# Nanobody substitutions at the surface of fluoroacetyl-CoA thioesterase

The target is fluoroacetyl-CoA thioesterase from Bacteroidota: MKKQLTTGIRGELSIIVTEKDTAARYGSGLIEVFATPAMIGLMEATAQQSVMSHLPPGSITLGTEVNIKHLKATPIGKKVICYSELKVVDGRRLEFSVQAFDEEGEIGCGTHTRFIVDKEKFINKLNTGK

The starting binder is a nanobody (VHH), numbered sequentially along its chain: EVQLLESGGGEVQPGGSLRLSCAASGFTVGSYSVSWYRQAPGKQREWVSTISLDDFKVYAESVKGRFTISRDNAKNTLYLQMSSLRAEDTAVYYCAKRDEDVPGVEGEDSFYWGQGTLVTVKP

Structure prediction before any mutation:
């Protein structure tokens, strides 16, 4: 049975926070805790990967909006698990809920929007300036 | 004001079940992430489970498969169904709601807490 792009598709990814993931390393803050932009990156990766096998051949998704809260600081060495759920399919536009947790509870939540594009067409337009 | 009141604790045998309740007031349970935490004697408080918006449910590894979080929006009540209880589950159980006006770096001060309900699993 072919997979279809339908609401309710879920994603899950986890990481261990390292020095490279910190606000101090990103320059977005001064302390060695899991950076907000690193959490956003994990949320995007989770959503993106969750739908890869449901897309038309040759298509990818591109992130266009992130609206999240970062609720808790997470130290180096701790595990973070991110979950996503596809909430809206509107033509090429996909909307996800995203949530992240560490071992002490919820650390972030929000929404993420991605658009389906043909990979080669997008890259060609980008390279030719059209 | 936000208030949380836990109930349903008690003594059970290993392998037994209990259902904890948390009556909430001052906010709508269905509009926020709400959580259960527990504190065993001599230990730090630890996260047990969270139910997020859209009823997304997440569990600590130690309770996954044995505990189920849920809520009843009409009663404004959070639940924790506990089964296959073990001695290490003995603790005071708290429900919690994050105070979004307090930065998360404040630790436990970033939550509204209930008074707790004691669960004792007999040896």
């Amino acid at each position: 049975m072919k997979k279809q792009l339908t609401t309710g598709i879920r994603g899950e990814l986890s990481i261990i926070v390292t020095e490279k993931d910190t606000a101090a390393r990103y320059g977005s803050g001064l302390i060695e805790v899991f950076a907000t932009p690193a959490m956003i990156g994990l949320m995007e990766a989770t959503a993106q990967q969750s739908v890869m096998s449901h897309l038309p051949p040759g298509s990818i998704t591109l992130g266009t909006e992130v609206n999240i809260k970062h609720l808790k600081a997470t130290p180096i060495g701790k595990k973070v698990i991110c979950y996503s759920e596809l909430k809206v399919v509107d033509g090429r536009r996909l909307e996800f809920s995203v949530q992240a947790f560490d071992e002490e509870g919820e650390i972030g939540c929000g929404t993420h929007t991605r658009f389906i594009v043909d990979k080669e067409k997008f890259i060609n337009k980008l390279n030719t300036g059209k | 004001e936000v208030q949380l009141l836990e109930s349903g604790g008690g003594e059970v045998q290993p392998g037994g079940s209990l259902r904890l309740s948390c009556a909430a007031s001052g906010f709508t349970v269905g509009s926020y992430s709400v959580s259960w935490y527990r504190q065993a004697p001599g230990k730090q408080r630890e996260w047990v489970s969270t139910i997020s918006l859209d009823d997304f449910k997440v569990y600590a590894e130690s309770v996954k498969g044995r505990f189920t979080i849920s809520r009843d929006n009409a009663k404004n009540t959070l639940y924790l169904q506990m089964s296959s209880l073990r001695a290490e589950d003995t603790a005071v159980y708290y429900c919690a709601k994050r105070d979004e006006d307090v930065p998360g770096v404040e630790g436990e001060d970033s939550f509204y807490w209930g008074q707790g309900t004691l669960v004792t699993v007999k040896p």

All structures and binding effects described here are computed, and none has been tested by experiment.

## CDR2 against the target's strands

The first variant carries p.Val58Phe, at a CDR2 valine that rests against target Tyr83 and Phe101. The binder bearing this substitution is predicted to engage the target far less tightly than the starting design does. No reliable bound arrangement emerges. Valine probably fits closely against the two aromatic rings, leaving too little room for a third.

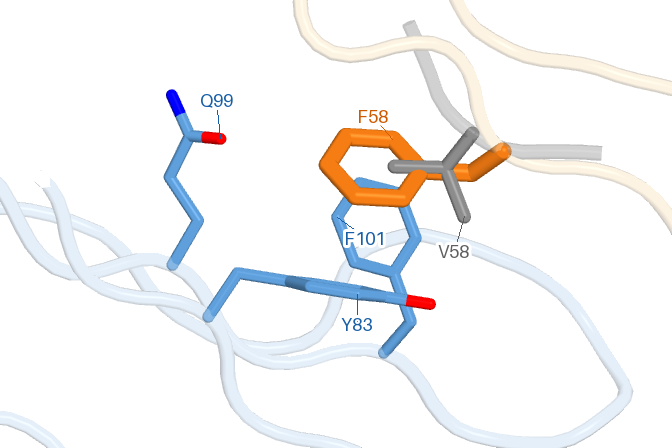
The p.Val58Phe site, with the old side chain in gray, the new one in orange, and target Tyr83, Gln99 and Phe101 in blue. The close-ups each come from a single predicted structure, whose polar contacts are dashed; a bond that most other predictions lack is treated as absent in the text.

The substitution p.Asp54Leu replaces a CDR2 aspartate that forms a salt bridge with target Lys87. With it, the predicted affinity of the binder falls sharply. The model cannot place this variant with confidence. Leucine is similar in size to aspartate but uncharged, so the loss of pairing with the lysine is a likely cause.

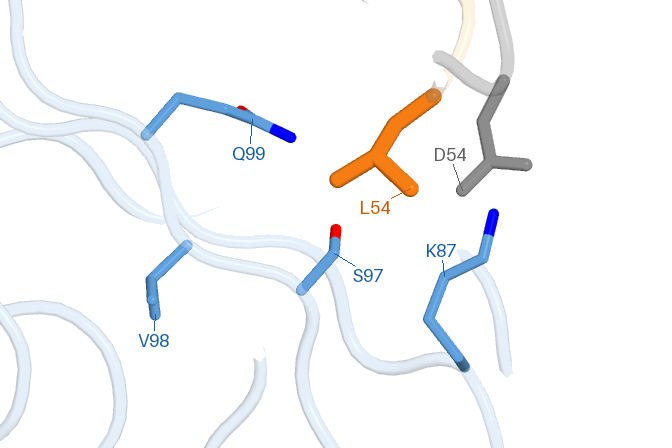
The p.Asp54Leu variant laid onto the earlier pose, beside target Lys87, Ser97, Val98 and Gln99.

## CDR1 and the other binding loops

The next variant combines p.Ser33Tyr with p.Val58Phe. In CDR1, Ser33 hydrogen-bonds to target Glu106, while binder Val58 meets target Tyr83 and Phe101. As a result of the pair, predicted affinity decreases greatly, and the binding mode becomes uncertain. Because p.Val58Phe is already very damaging alone, this variant says little about tyrosine at position 33.

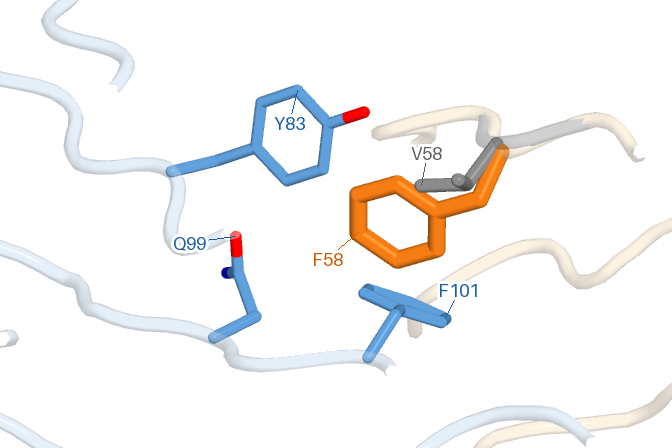
The p.Val58Phe site, with the variant laid onto the earlier pose near target Tyr83, Gln99 and Phe101.

Another pair, p.Ser33Ile and p.Gly104Asp, replaces the serine bonded to target Glu106 and a CDR3 glycine that grazes target Leu71 and Lys72. This variant shows a large loss of predicted affinity, with no dependable pose. Isoleucine cannot supply serine's side-chain hydrogen bond, and aspartate adds charge while restricting the loop's backbone. Either change could be responsible.

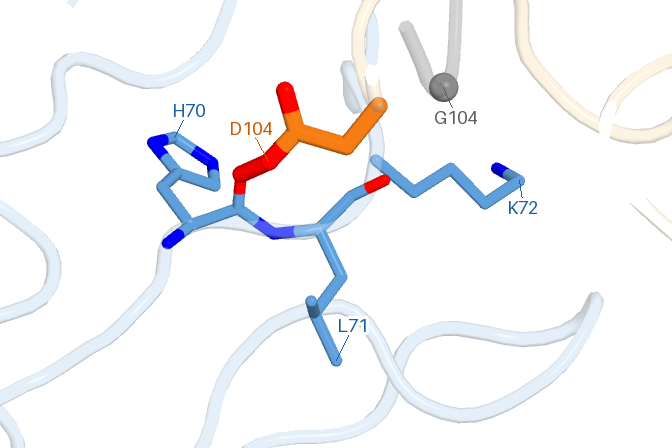
The p.Gly104Asp site beside target His70, Leu71 and Lys72.

The substitutions p.Ser33Asn and p.Gly104Asn alter the same two contacts, the bond to target Glu106 and the light touch on Leu71 and Lys72. The binder bearing both is predicted to engage the target more tightly than the starting design does, and it becomes the best design so far.

Binder Asn33 hydrogen-bonds to both target Gln99 and Glu106, and Asn104 lies against target Lys69 and Leu71. Elsewhere, binder Asp54 gains a backbone hydrogen bond to target Arg10, and Phe56 reaches target Ser84. In the framework, Tyr37 loses its bond to the backbone of target Glu104, and Trp47 leaves target Phe101. An amide can both donate and accept hydrogen bonds, which plausibly suits the two partners of position 33, but the gain cannot be assigned to either substitution alone.

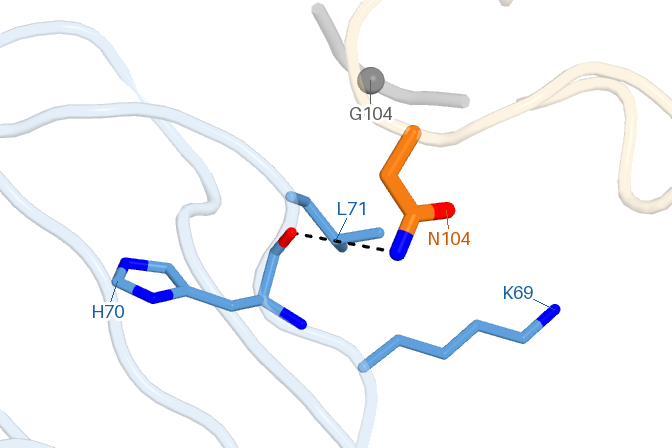
The p.Gly104Asn site, with the old binder laid onto the new pose near target Lys69, His70 and Leu71.

On this background, p.Asn33His is paired with p.Arg98Lys. Binder Asn33 links target Gln99 and Glu106, and Arg98 in CDR3 leans on target Leu71. With these substitutions, predicted affinity falls steeply, and the model finds no convincing pose. A rigid imidazole may miss the hydrogen-bond geometry of the amide, or lysine may be a poor substitute for arginine's broad, flat end group.

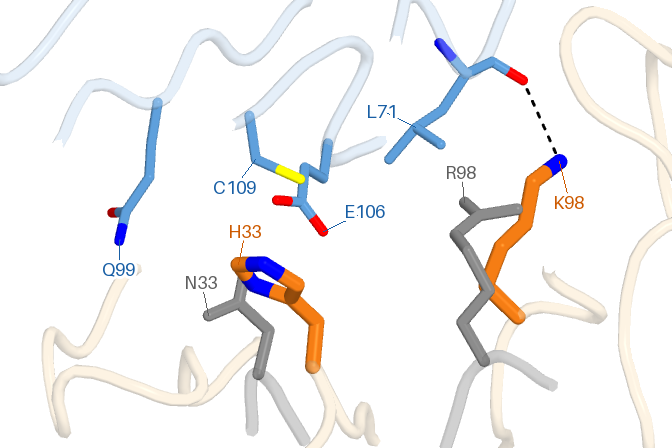
The p.Asn33His and p.Arg98Lys sites with target Leu71, Gln99, Glu106 and Cys109.

The single substitution p.Asn104Thr changes the CDR3 residue that contacts target Lys69 and Leu71. As a result, predicted affinity decreases. Thr104 keeps the contact with the leucine but loses the one with the lysine. Threonine branches close to the backbone and probably covers this patch less well than asparagine, which stays in the design.

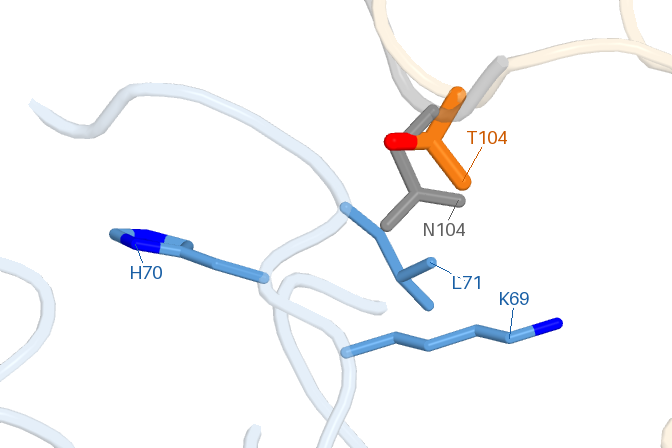
The p.Asn104Thr site beside target Lys69, His70 and Leu71.

## The CDR2 and CDR3 surfaces

The next variant carries p.Asp54Tyr and p.Asn104Ser. Binder Asp54 now pairs with target Lys87, hydrogen-bonds to Ser97 and Gln99, makes a backbone bond to Arg10, and sits against the like-charged Glu85. Binder Asn104 contacts target Lys69 and Leu71. The variant gives a large predicted affinity loss, and its placement is unreliable. A bulky, neutral ring would probably disrupt the aspartate's polar network, in keeping with the leucine result, although the serine's share is not isolated.

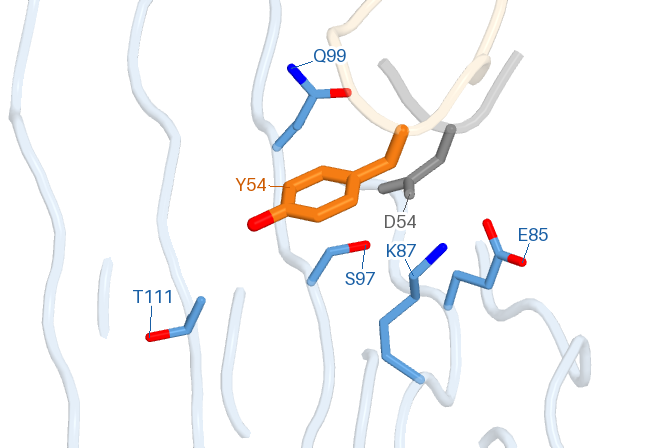
The p.Asp54Tyr site among target Glu85, Lys87, Ser97, Gln99 and Thr111.

The pair p.Asn33Asp and p.Leu53Ile changes the amide bonded to target Gln99 and Glu106, along with a CDR2 leucine that only brushes that glutamine. This binder is expected to engage the target far less tightly than the best design so far. No trustworthy contacts can be read from its model. Aspartate keeps asparagine's shape but loses its hydrogen-bond donor and may be repelled by target Glu106. The isoleucine could also disturb its loop.

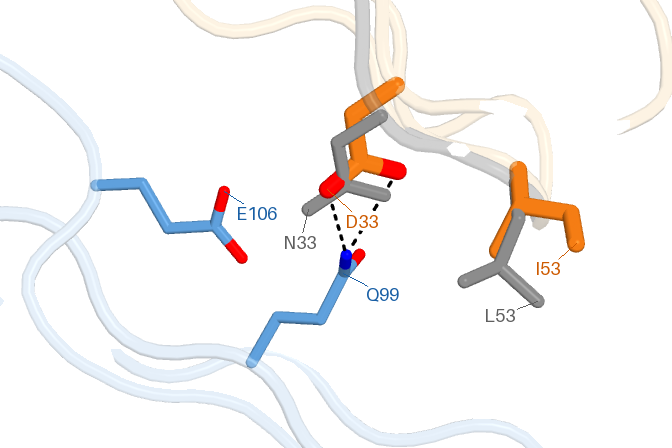
The p.Asn33Asp and p.Leu53Ile sites near target Gln99 and Glu106.

The substitutions p.Phe56Leu and p.Arg98Lys affect two packing sites. In CDR2, Phe56 lies across target Arg10, Tyr83 and Ser84, while binder Arg98 meets target Leu71. With both changes, modeled affinity falls markedly.

Leu56 retains only target Tyr83, whereas Lys98 still touches target Leu71. New packing of binder Trp47 on target Phe101, and of binder Asp54 on target Lys87, does not compensate. The contacts suggest that the broad aromatic face is missed, but p.Arg98Lys also appears in an earlier unfavorable pair and may contribute.

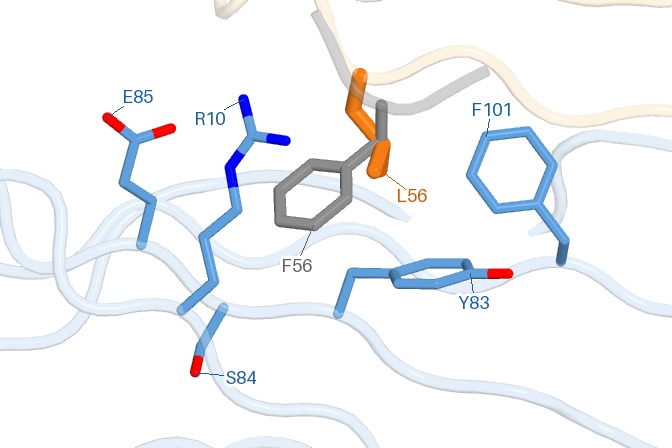
The p.Phe56Leu site with target Arg10, Tyr83, Ser84, Glu85 and Phe101.

Next, p.Leu53Asp accompanies p.Arg98Leu. The old leucine makes marginal contact with target Gln99, and the arginine rests on target Leu71. As a result of these substitutions, computed affinity decreases greatly, and no well-defined complex is predicted. Together they add a negative charge and remove a positive one, which may be unfavorable against a site containing several glutamates.

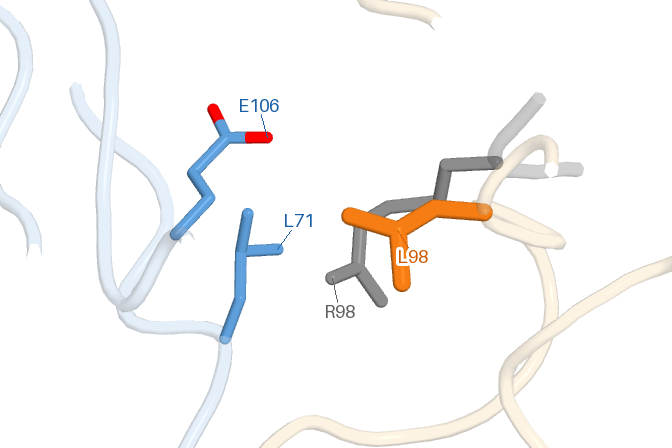
The p.Arg98Leu site near target Leu71 and Glu106.

The pair p.Ser52His and p.Glu100Tyr replaces a CDR2 serine that just reaches target Gln99 and a CDR3 glutamate salt-bridged to target Lys69. The variant shows a large loss of predicted affinity, and its position on the target is unresolved. Histidine may crowd the space around the serine, and tyrosine cannot preserve the charge pair. The two effects cannot be separated.

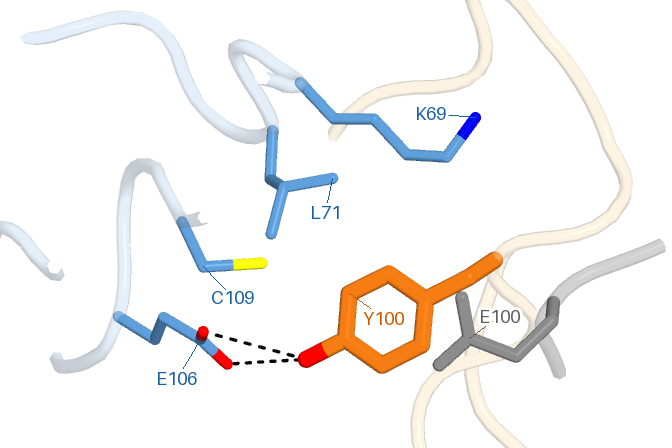
The p.Glu100Tyr site with target Lys69, Leu71, Glu106 and Cys109.

The substitution p.Val102Ala shortens a CDR3 side chain that has no persistent contact with the target. The binder bearing it is predicted to engage the target more tightly than the best design so far, and the alanine is carried forward. Ala102 makes no lasting contact either, and binder Arg98 now lies near the like-charged target Lys69. These contacts do not explain the gain, though an effect on loop conformation is possible.

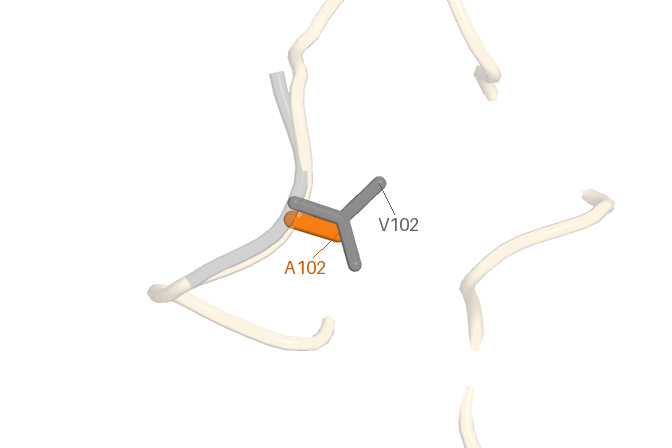
The p.Val102Ala site, with no target residue close enough to be drawn.

## Around target Phe101 and Leu71

The next variant combines p.Ser52Thr with p.Asn104Ser. In the best design so far, Ser52 skims target Gln99 and Asn104 rests on target Leu71. With the pair, predicted affinity rises, and both substitutions are kept.

Thr52 fits against target Gln99 and Phe101. Ser104 maintains the leucine contact and adds a hydrogen bond to the backbone of target His70. Binder Trp47 regains target Phe101, while Asp54 gives up its bond to target Gln99. Threonine's extra methyl group may fill a small gap, and serine's short side chain seems well placed to reach the target's main chain. Either or both could account for the improvement.

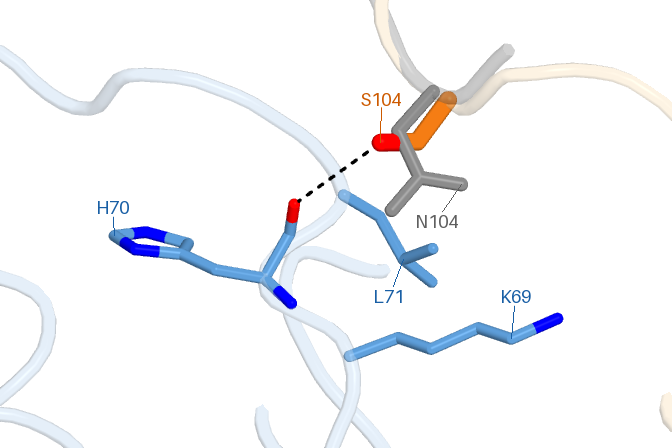
The p.Asn104Ser site beside target Lys69, His70 and Leu71.

The substitution p.Val58Tyr returns to the CDR2 valine lodged against target Tyr83 and Phe101. As a result of this change, predicted affinity decreases sharply, and the model offers no credible pose. Tyrosine behaves as phenylalanine does here, supporting the inference that the space suits a compact side chain better than an aromatic ring.

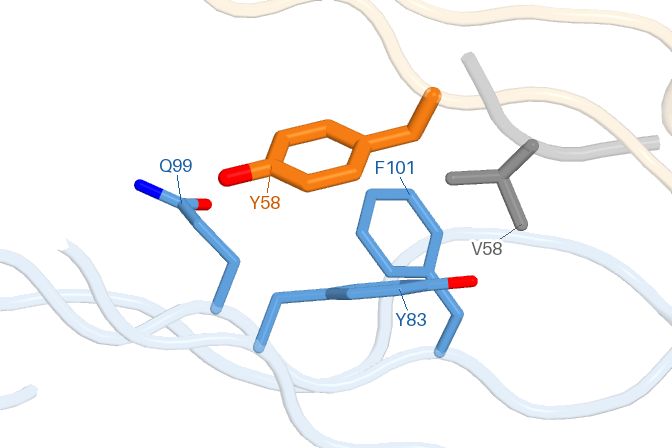
The p.Val58Tyr site with target Tyr83, Gln99 and Phe101.

Also in CDR2, p.Thr50Gln replaces a threonine that sits against target Phe101. This variant gives a large predicted affinity loss. Gln50 nevertheless keeps that contact and both touches and hydrogen-bonds to target Glu106. Binder Thr52 gains a bond to target Gln99, while Trp47 loses contact with target Glu103. The contacts alone do not account for so large a loss. Confining a long, flexible, polar side chain may cost more than the added bonds return.

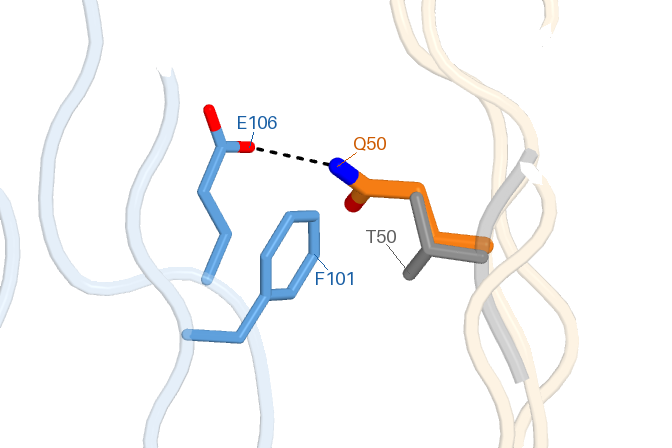
The p.Thr50Gln site beside target Phe101 and Glu106.

The pair p.Asn33Thr and p.Ser104Glu replaces the asparagine bonded to target Gln99 and Glu106, and the serine that bonds to the backbone of target His70 and touches Leu71. The binder bearing both is predicted to engage the target less tightly than the best design so far.

Thr33 loses both hydrogen bonds and scarcely reaches target Glu106. Binder Glu104 gives up the backbone bond but lies against target Lys69 and Leu71, forming a salt bridge with the lysine. Binder Glu100 also gains a salt bridge to that lysine, Arg98 is no longer close to it, and Thr52 bonds to target Gln99. The lost hydrogen bonds appear to outweigh the improved charge pairing.

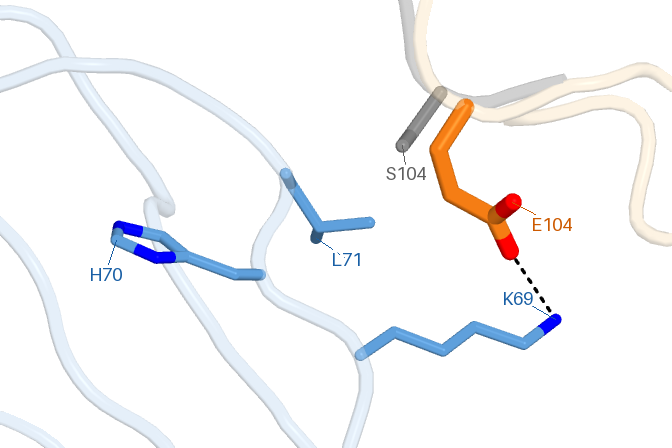
The p.Ser104Glu site beside target Lys69, His70 and Leu71.

## The whole interface

The best design overall differs from the start by p.Ser33Asn, p.Ser52Thr, p.Val102Ala and p.Gly104Ser. It is predicted to bind far more tightly than the starting design, and its interface is modeled with moderate confidence.

Its sequence is: EVQLLESGGGEVQPGGSLRLSCAASGFTVGSYNVSWYRQAPGKQREWVSTITLDDFKVYAESVKGRFTISRDNAKNTLYLQMSSLRAEDTAVYYCAKRDEDAPSVEGEDSFYWGQGTLVTVKP

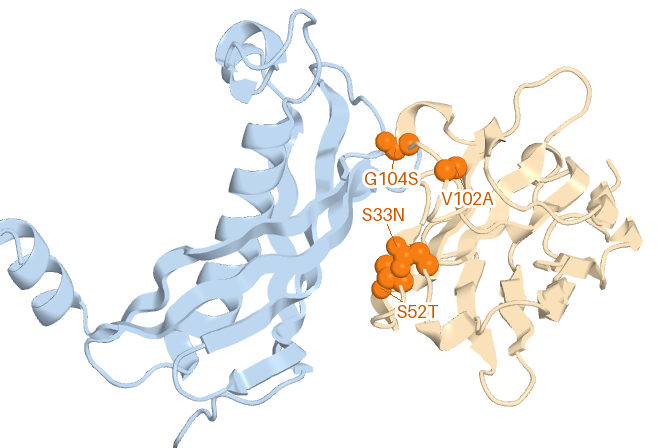
The whole complex, with the target in pale blue, the binder in pale orange, and side chains that differ from the start as orange spheres.

The predictions favor a CDR2 that fits the target's strands closely. Single substitutions give the clearest support for Asp54, paired with target Lys87, and for compact Thr50 and Val58 against target Phe101. Paired substitutions suggest keeping an aromatic Phe56 across target Arg10, Tyr83 and Ser84, and a small, branched Thr52 against target Gln99 and Phe101. Framework Trp47 extends this packing onto the target loop from Glu103 to Gly105.

In CDR1, the favored residue at position 33 is a neutral amide that bonds to both target Gln99 and Glu106, although this position is never varied alone. In CDR3, the favored arrangement places Arg98 on target Leu71, Glu100 in a backbone hydrogen bond with target Lys69, and a small, polar Ser104 at the backbone of target His70. Alanine is preferred to valine at binder position 102, despite making no steady contact.

The predictions disfavor aromatic rings at binder position 58, leucine in place of the charge at 54, glutamine at 50 and, less strongly, threonine at 104. They also caution against trading a close fit for extra hydrogen bonds or salt bridges, since variants that gain such contacts can still lose predicted affinity.